# Fitting a helical minibinder to ribosomal protein uL13

This site on bacterial large ribosomal subunit protein uL13 posed a mixed chemical problem. Methionines, alanines and prolines lay among arginines, lysines and a glutamate, so a binder had to cover nonpolar surface while accommodating the charges around it.

Target sequence: MSAEVNTVSSRRQTTLTTDPSKVSRRWIHVDAAGVPLGRLAAEVAQVLMGKHRPDYTPHVDTGEYVIITNASKIEMTGNKAAHNTRQHYTRYPGGLREETYGELRDRDPELLINDAVRRMMPKNRLSRVMLQKLNVFPGADHTFAAKKPVKMTIL

Starting minibinder, 66 residues: DEFYRILEMMQFYKDLRLEDLDDDFDPEDIEFWVDTFEEMIEELPDEEEREFLRERLREFEEALSQ

A model of the two together, with the target as the first chain:
């Protein structure tokens, strides 16, 4: 009997298709050391979007929380580190006209990874919510031990 | 397994673009997707696998350009 949600109770009164606060989310820990940037970004974006979850709903964030550590040790191919650049800048007037991905990794590895993951996601409001679940740390330590994150290895 | 993982990822991103209720994809991000998969493909050790996936990548890019 309890298999059917009864309209007499308040179970059906919710106006949401799926309540994000009721989605059971894991905390996933990814060690970026030695992992190619593009592969990491593509895999992490999928985890943030929750596409493989059975409760995936196009309009609802069903993704996991993600912790990335060792962002400063992210791997890039020789071509990518030297050839890929970030063109815009905080001070455009020629301070840093072309900053290679290798240079960006040295200066701000958190930005490098956040930007790569963001680019692997659609540019909409839901994706901005999903990106709030991404937590990037340059070194091996992070601040989410209490969440008991599950380690995910990217090969 | 990496070969099949790349195929699976390309299919996921293709579906994502085609099923997106908010069709707000930046063309530069589509290029980033293609570049990312190209890099993953070129890291494969097997030339036959690389050639196969290069063709799938061309189809992927064409589908997203429509």

All structures and binding outcomes described here came from computational prediction, not from measurement. Each candidate was made from, and compared with, the best design so far, called the parent.

## Helix 1 and the far end of helix 2

The first candidate combined E8->S/Y13->F. Binder E8 had no steady contact, while Y13 lay against target M120 and hydrogen-bonded to the backbones of A42 and M120. The predicted effect was positive, and this became the parent. S8 hydrogen-bonded to target K51, and F13 nestled against A42, Q46 and M120. Either swap could have been responsible.

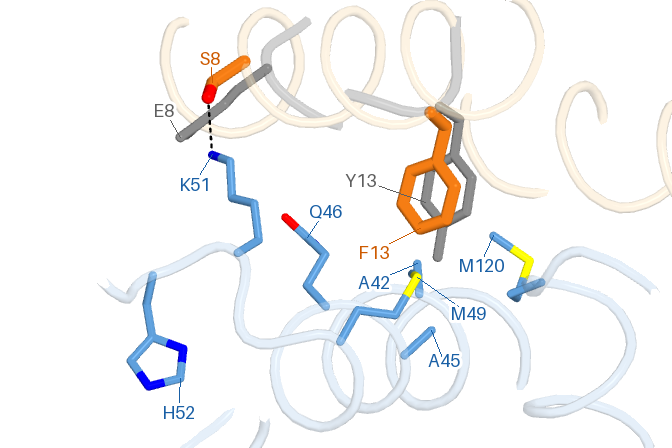
E8->S/Y13->F near target A42, Q46, K51 and M120, with old side chains gray, new ones orange and target residues blue. Dashes in these pictures mark polar contacts in a single prediction; only those that persist from model to model count as bonds in the text.

F12->L replaced a ring that covered target Q46, M49, K51 and Y56. Computed binding went down. Leucine, also nonpolar but smaller, reached only Q46 and K51, although lost contact was not necessarily the cause.

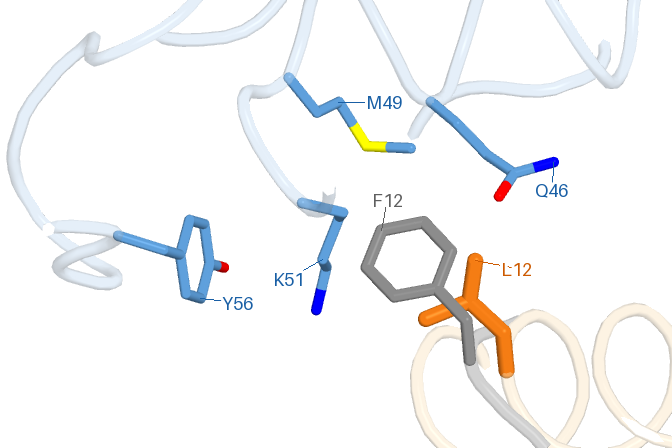
F12->L beside target Q46, M49, K51 and Y56.

On helix 2, E39->D shortened an acid that hydrogen-bonded to target T77 and formed a salt bridge with K80. Predicted affinity was about the same, and the parent stayed. Aspartate kept both polar interactions, which probably made the length unimportant.

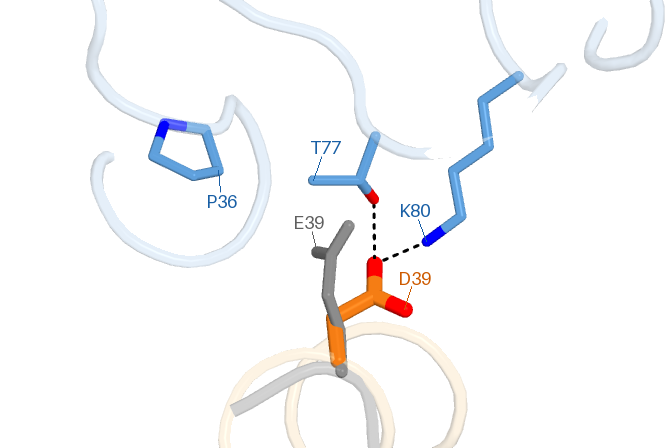
E39->D with target P36, T77 and K80.

F12->Q put a polar amide where the ring met target Q46, M49, K51 and Y56. This candidate was predicted to bind far worse. Glutamine only grazed Q46, while binder M9 gained contact with target E43. Why the penalty was so large was unclear.

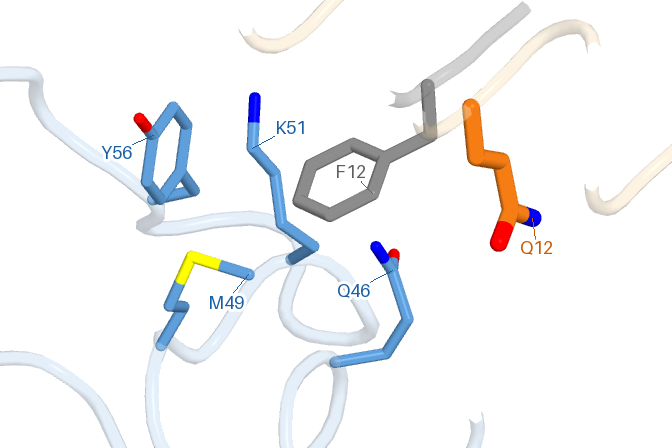
F12->Q among target Q46, M49, K51 and Y56.

R5->W removed an arginine that formed a salt bridge with target E43 but sat near the like charge of target R39. The swap was expected to reduce affinity greatly. Tryptophan lay against target A42 and E43, and target Q46 lost binder F12 and F13 while gaining M9. The bulky ring may have disturbed neighboring packing as well as giving up a polar bond.

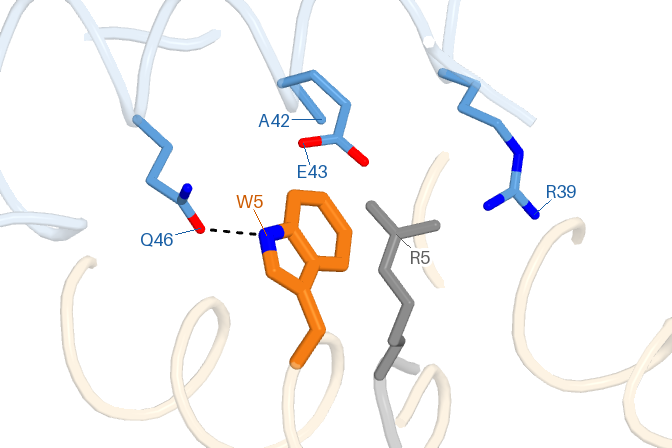
R5->W near target R39, A42, E43 and Q46.

F13->Y restored the hydroxyl on a ring that touched target A42, Q46 and M120. The result was expected to be a weaker binder. Tyrosine contacted M120 and hydrogen-bonded to its backbone but left A42 and Q46, and binder F12 lost target Y56. With S8 unchanged, this isolated a preference for phenylalanine, perhaps because satisfying the hydroxyl pulled the ring out of its best seat.

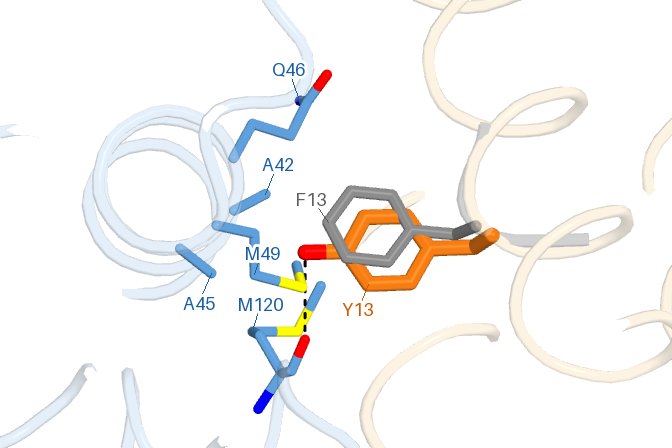
F13->Y alongside target A42, A45, Q46, M49 and M120.

R5->H offered another replacement for the arginine between target E43 and R39. Computed binding went up, and H5 was carried forward. Histidine touched and hydrogen-bonded to target E43, while binder M9 gained target E43 and Q46. A compact, mostly neutral ring plausibly preserved a polar link while easing repulsion from R39.

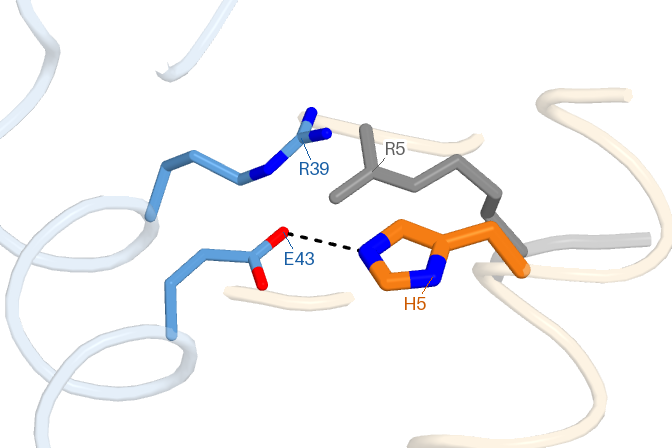
R5->H with target R39 and E43.

## The loop and the start of helix 2

D24->E lengthened a loop residue that only brushed target K123. Predicted binding hardly moved, so the swap was not kept. Glutamate rested more fully on K123, apparently to little benefit.

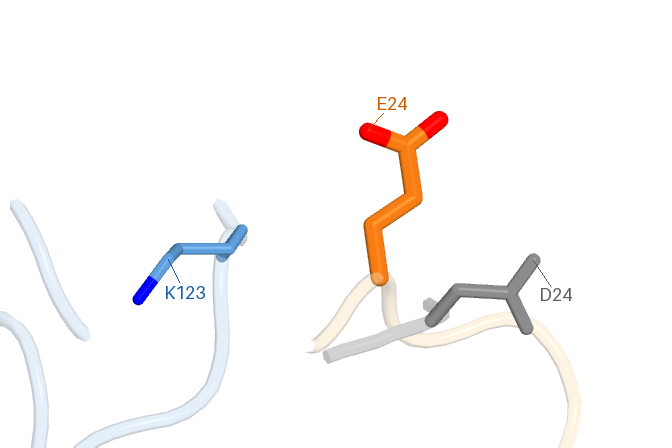
D24->E next to target K123.

E28->K reversed the charge of a residue whose backbone hydrogen-bonded to target R119. The predicted effect was neutral, leaving the parent in place. Lysine made the same bond, presumably because it did not depend on the side chain.

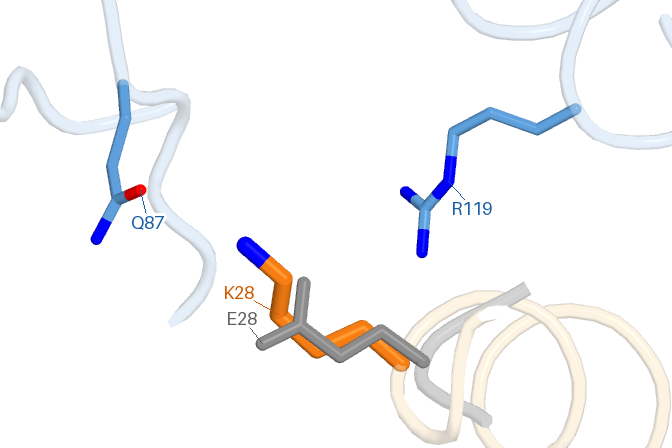
E28->K near target Q87 and R119.

D20->M changed a loop aspartate that had no steady partner on the target. It was expected to enhance affinity, and the candidate became the parent. Methionine reached target P58, H59 and P122, and binder D24 gained a backbone hydrogen bond with the backbone of target K123. The flexible, nonpolar chain likely covered the proline rings and helped seat the loop.

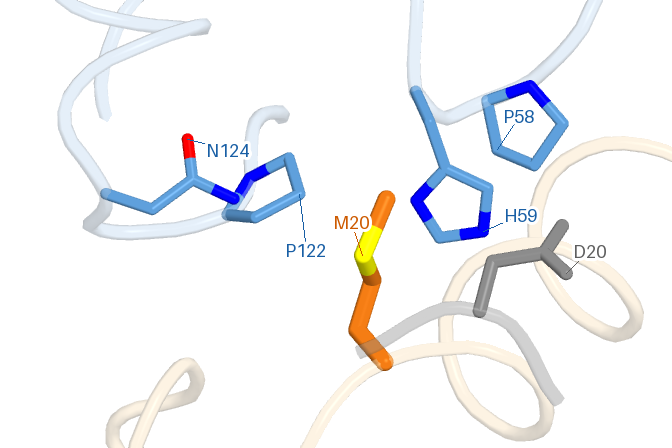
D20->M among target P58, H59, P122 and N124.

F25->V shrank the loop residue that leaned on target P122. Computed binding went down sharply. Valine made no steady contact, and the backbone bond from binder D24 to target K123 disappeared. New binder contacts, from F13 to target A45, D26 to K123 and F37 to M120, did not compensate, suggesting that the ring had anchored the loop.

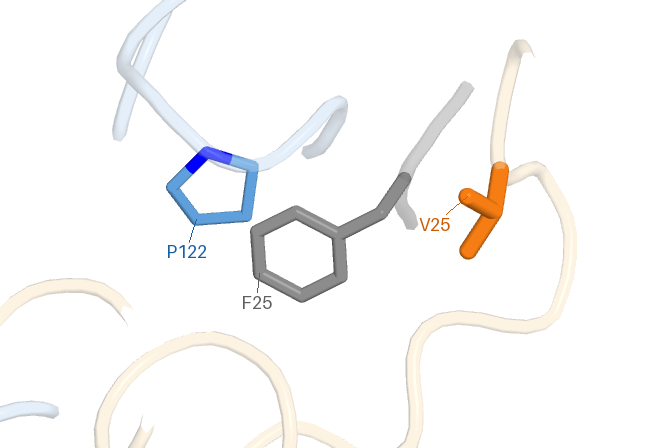
F25->V beside target P122.

F25->W enlarged the same ring on target P122. This candidate was predicted to bind worse. Tryptophan touched target M121 and P122, and binder T36 gained target M120, but the D24 backbone bond was again lost. Phenylalanine seemed to be the size that reached the proline without displacing the loop.

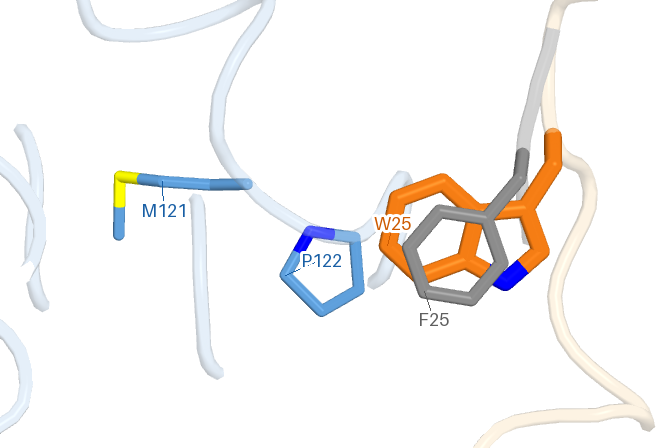
F25->W with target M121 and P122.

## The helix faces over target M49 and M120

L16->W/F32->Y altered both helices. Binder L16 had touched target M49 and P122, while F32 covered G38, A116, R119 and M120. The predicted effect was strongly negative. W16 kept the leucine's partners, whereas Y32 left G38 and hydrogen-bonded to the A116 backbone. Binder F13 gained target A45, and binder D23 gained target N124. Crowding by tryptophan or a poorly placed hydroxyl could have been the cause, but their effects were not separated.

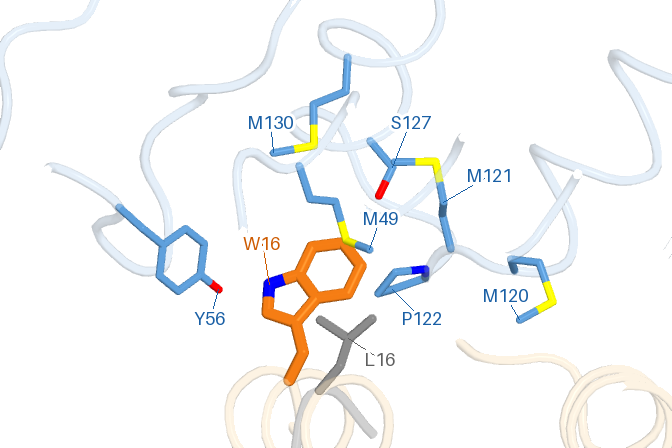
L16->W near target M49, Y56, M120, M121 and P122.

L16->Y alone replaced the leucine between target M49 and P122. It was expected to reduce affinity. Tyrosine kept both and added target P58, but binder F25 lost P122 and binder D24 lost its backbone bond to K123. The larger side chain may have won its contact at the loop's expense.

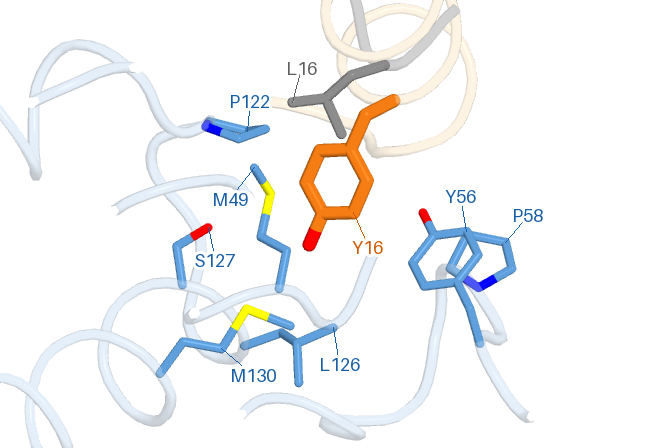
L16->Y among target M49, Y56, P58 and P122.

## The charged rim

E19->L/M40->E changed a glutamate that skimmed target P58 and a methionine that lay along target R39. The candidate was expected to be a much weaker binder. L19 settled on P58, and E40 kept contact with R39 while adding a salt bridge. These apparently favorable contacts did not explain the outcome, and neither swap was tried alone.

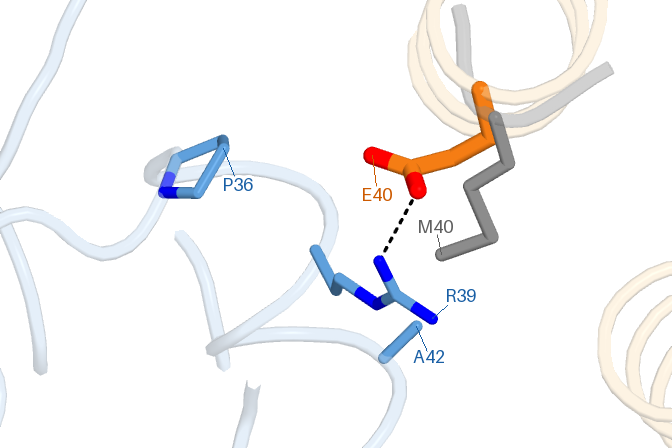
M40->E beside target P36, R39 and A42.

In E2->M/T36->E, binder E2 had formed a salt bridge with target R39, and T36 had sat against target G38. Computed binding went down. M2 touched target R39 and L155, while E36 kept G38 and paired with target K80. The new salt bridge may not have repaid the lost one, though either swap could have carried the cost.

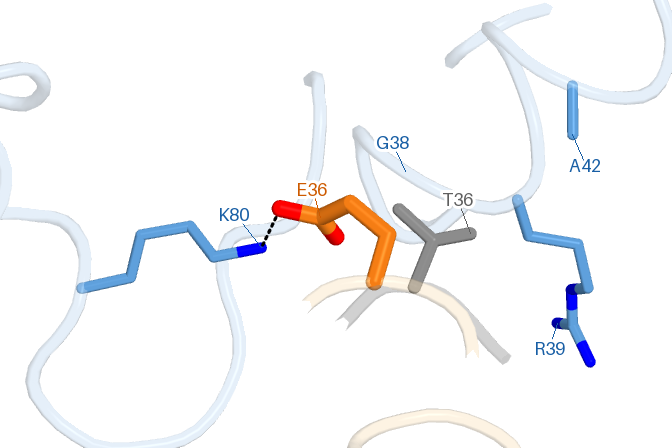
T36->E with target G38, R39, A42 and K80.

D24->L removed the charge from a residue joined to target K123 backbone to backbone. Expected affinity was essentially unchanged, and the parent was retained. Leucine preserved that bond and touched target P122 and N124, while binder M20 lost target H59, a possibly even trade.

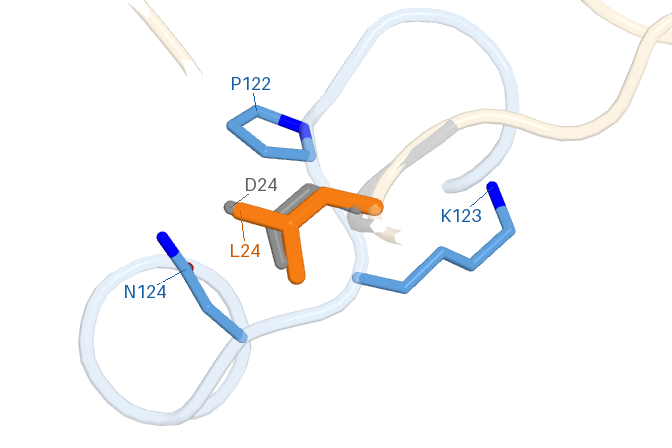
D24->L alongside target P122, K123 and N124.

F12->E placed an acid where the ring spanned target Q46, M49, K51 and Y56. It was predicted to bind about as well as the parent and was not adopted. Glutamate made only glancing contact with Q46 and K51. Binder S8 also lost its bond to K51, and binder M20 lost target P58 and H59. Attraction to K51, which leucine and glutamine could not offer through charge, might have offset the missing ring, but the contacts did not account for the result.

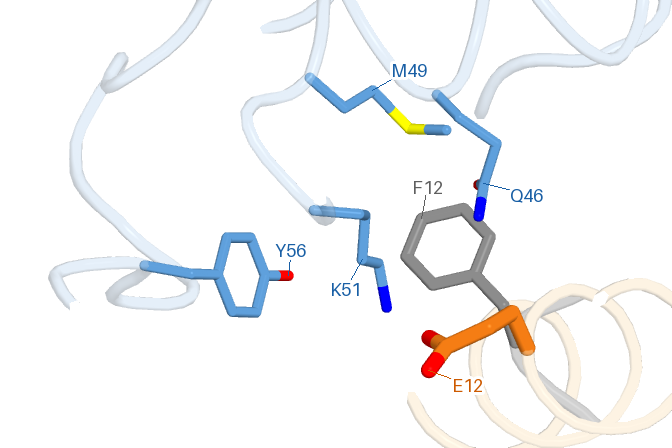
F12->E near target Q46, M49, K51 and Y56.

D24->E/D29->Q changed the aspartate bonded to the target K123 backbone and another that formed salt bridges with target R119 and K123. Computed binding stayed about level, so neither swap was kept. E24 retained the backbone bond and added a hydrogen bond to target N124. Q29 hydrogen-bonded to the backbones of target R119 and M121, while binder D26 paired with K123 and binder E28 lost its bond to R119. The new polar links appeared to balance the old.

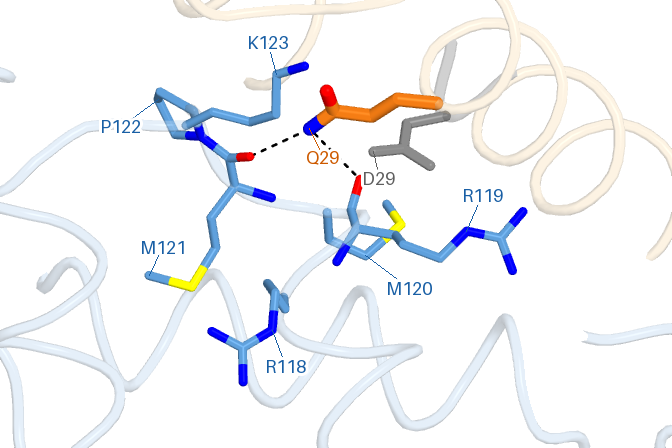
D29->Q with target R119, M120, M121, P122 and K123.

## The interface as a whole

The best design carried R5->H/E8->S/Y13->F/D20->M. It was predicted to bind far better than the start, with a confidently modelled interface.

Final sequence: DEFYHILSMMQFFKDLRLEMLDDDFDPEDIEFWVDTFEEMIEELPDEEEREFLRERLREFEEALSQ

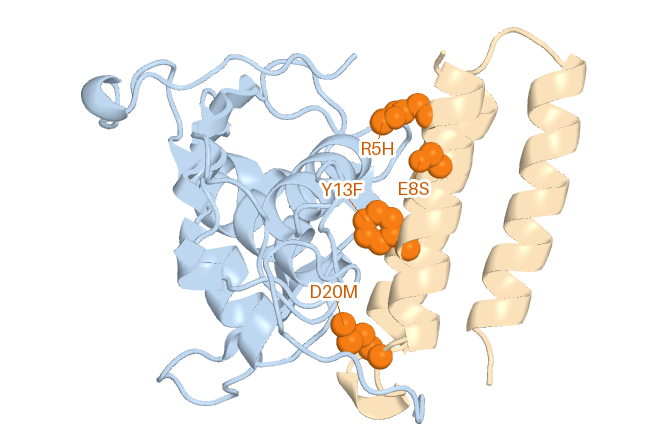
The final complex, with the target pale blue, the binder pale orange and side chains that differ from the start as orange spheres.

The predictions favored closely fitted nonpolar side chains at the center: binder F13 against target A42, Q46 and M120, L16 between M49 and P122, M20 across P58, H59 and P122, and F25 on P122. Binder F32 and W33 also covered target M120, though neither was varied alone. At binder position 12, phenylalanine outperformed leucine and glutamine, while glutamate matched it in a later parent.

Around that center, the predictions favored histidine at binder position 5, facing target E43, and accepted either acid at position 39, facing target K80. Binder positions 24 and 28, which bonded through their backbones, tolerated the side chains tried. The predictions argued against tryptophan at 5, tyrosine at 13 or 16, and valine or tryptophan at 25. Added contacts and salt bridges did not reliably raise computed binding, and every swap that broke the loop's backbone bond to target K123 lowered it.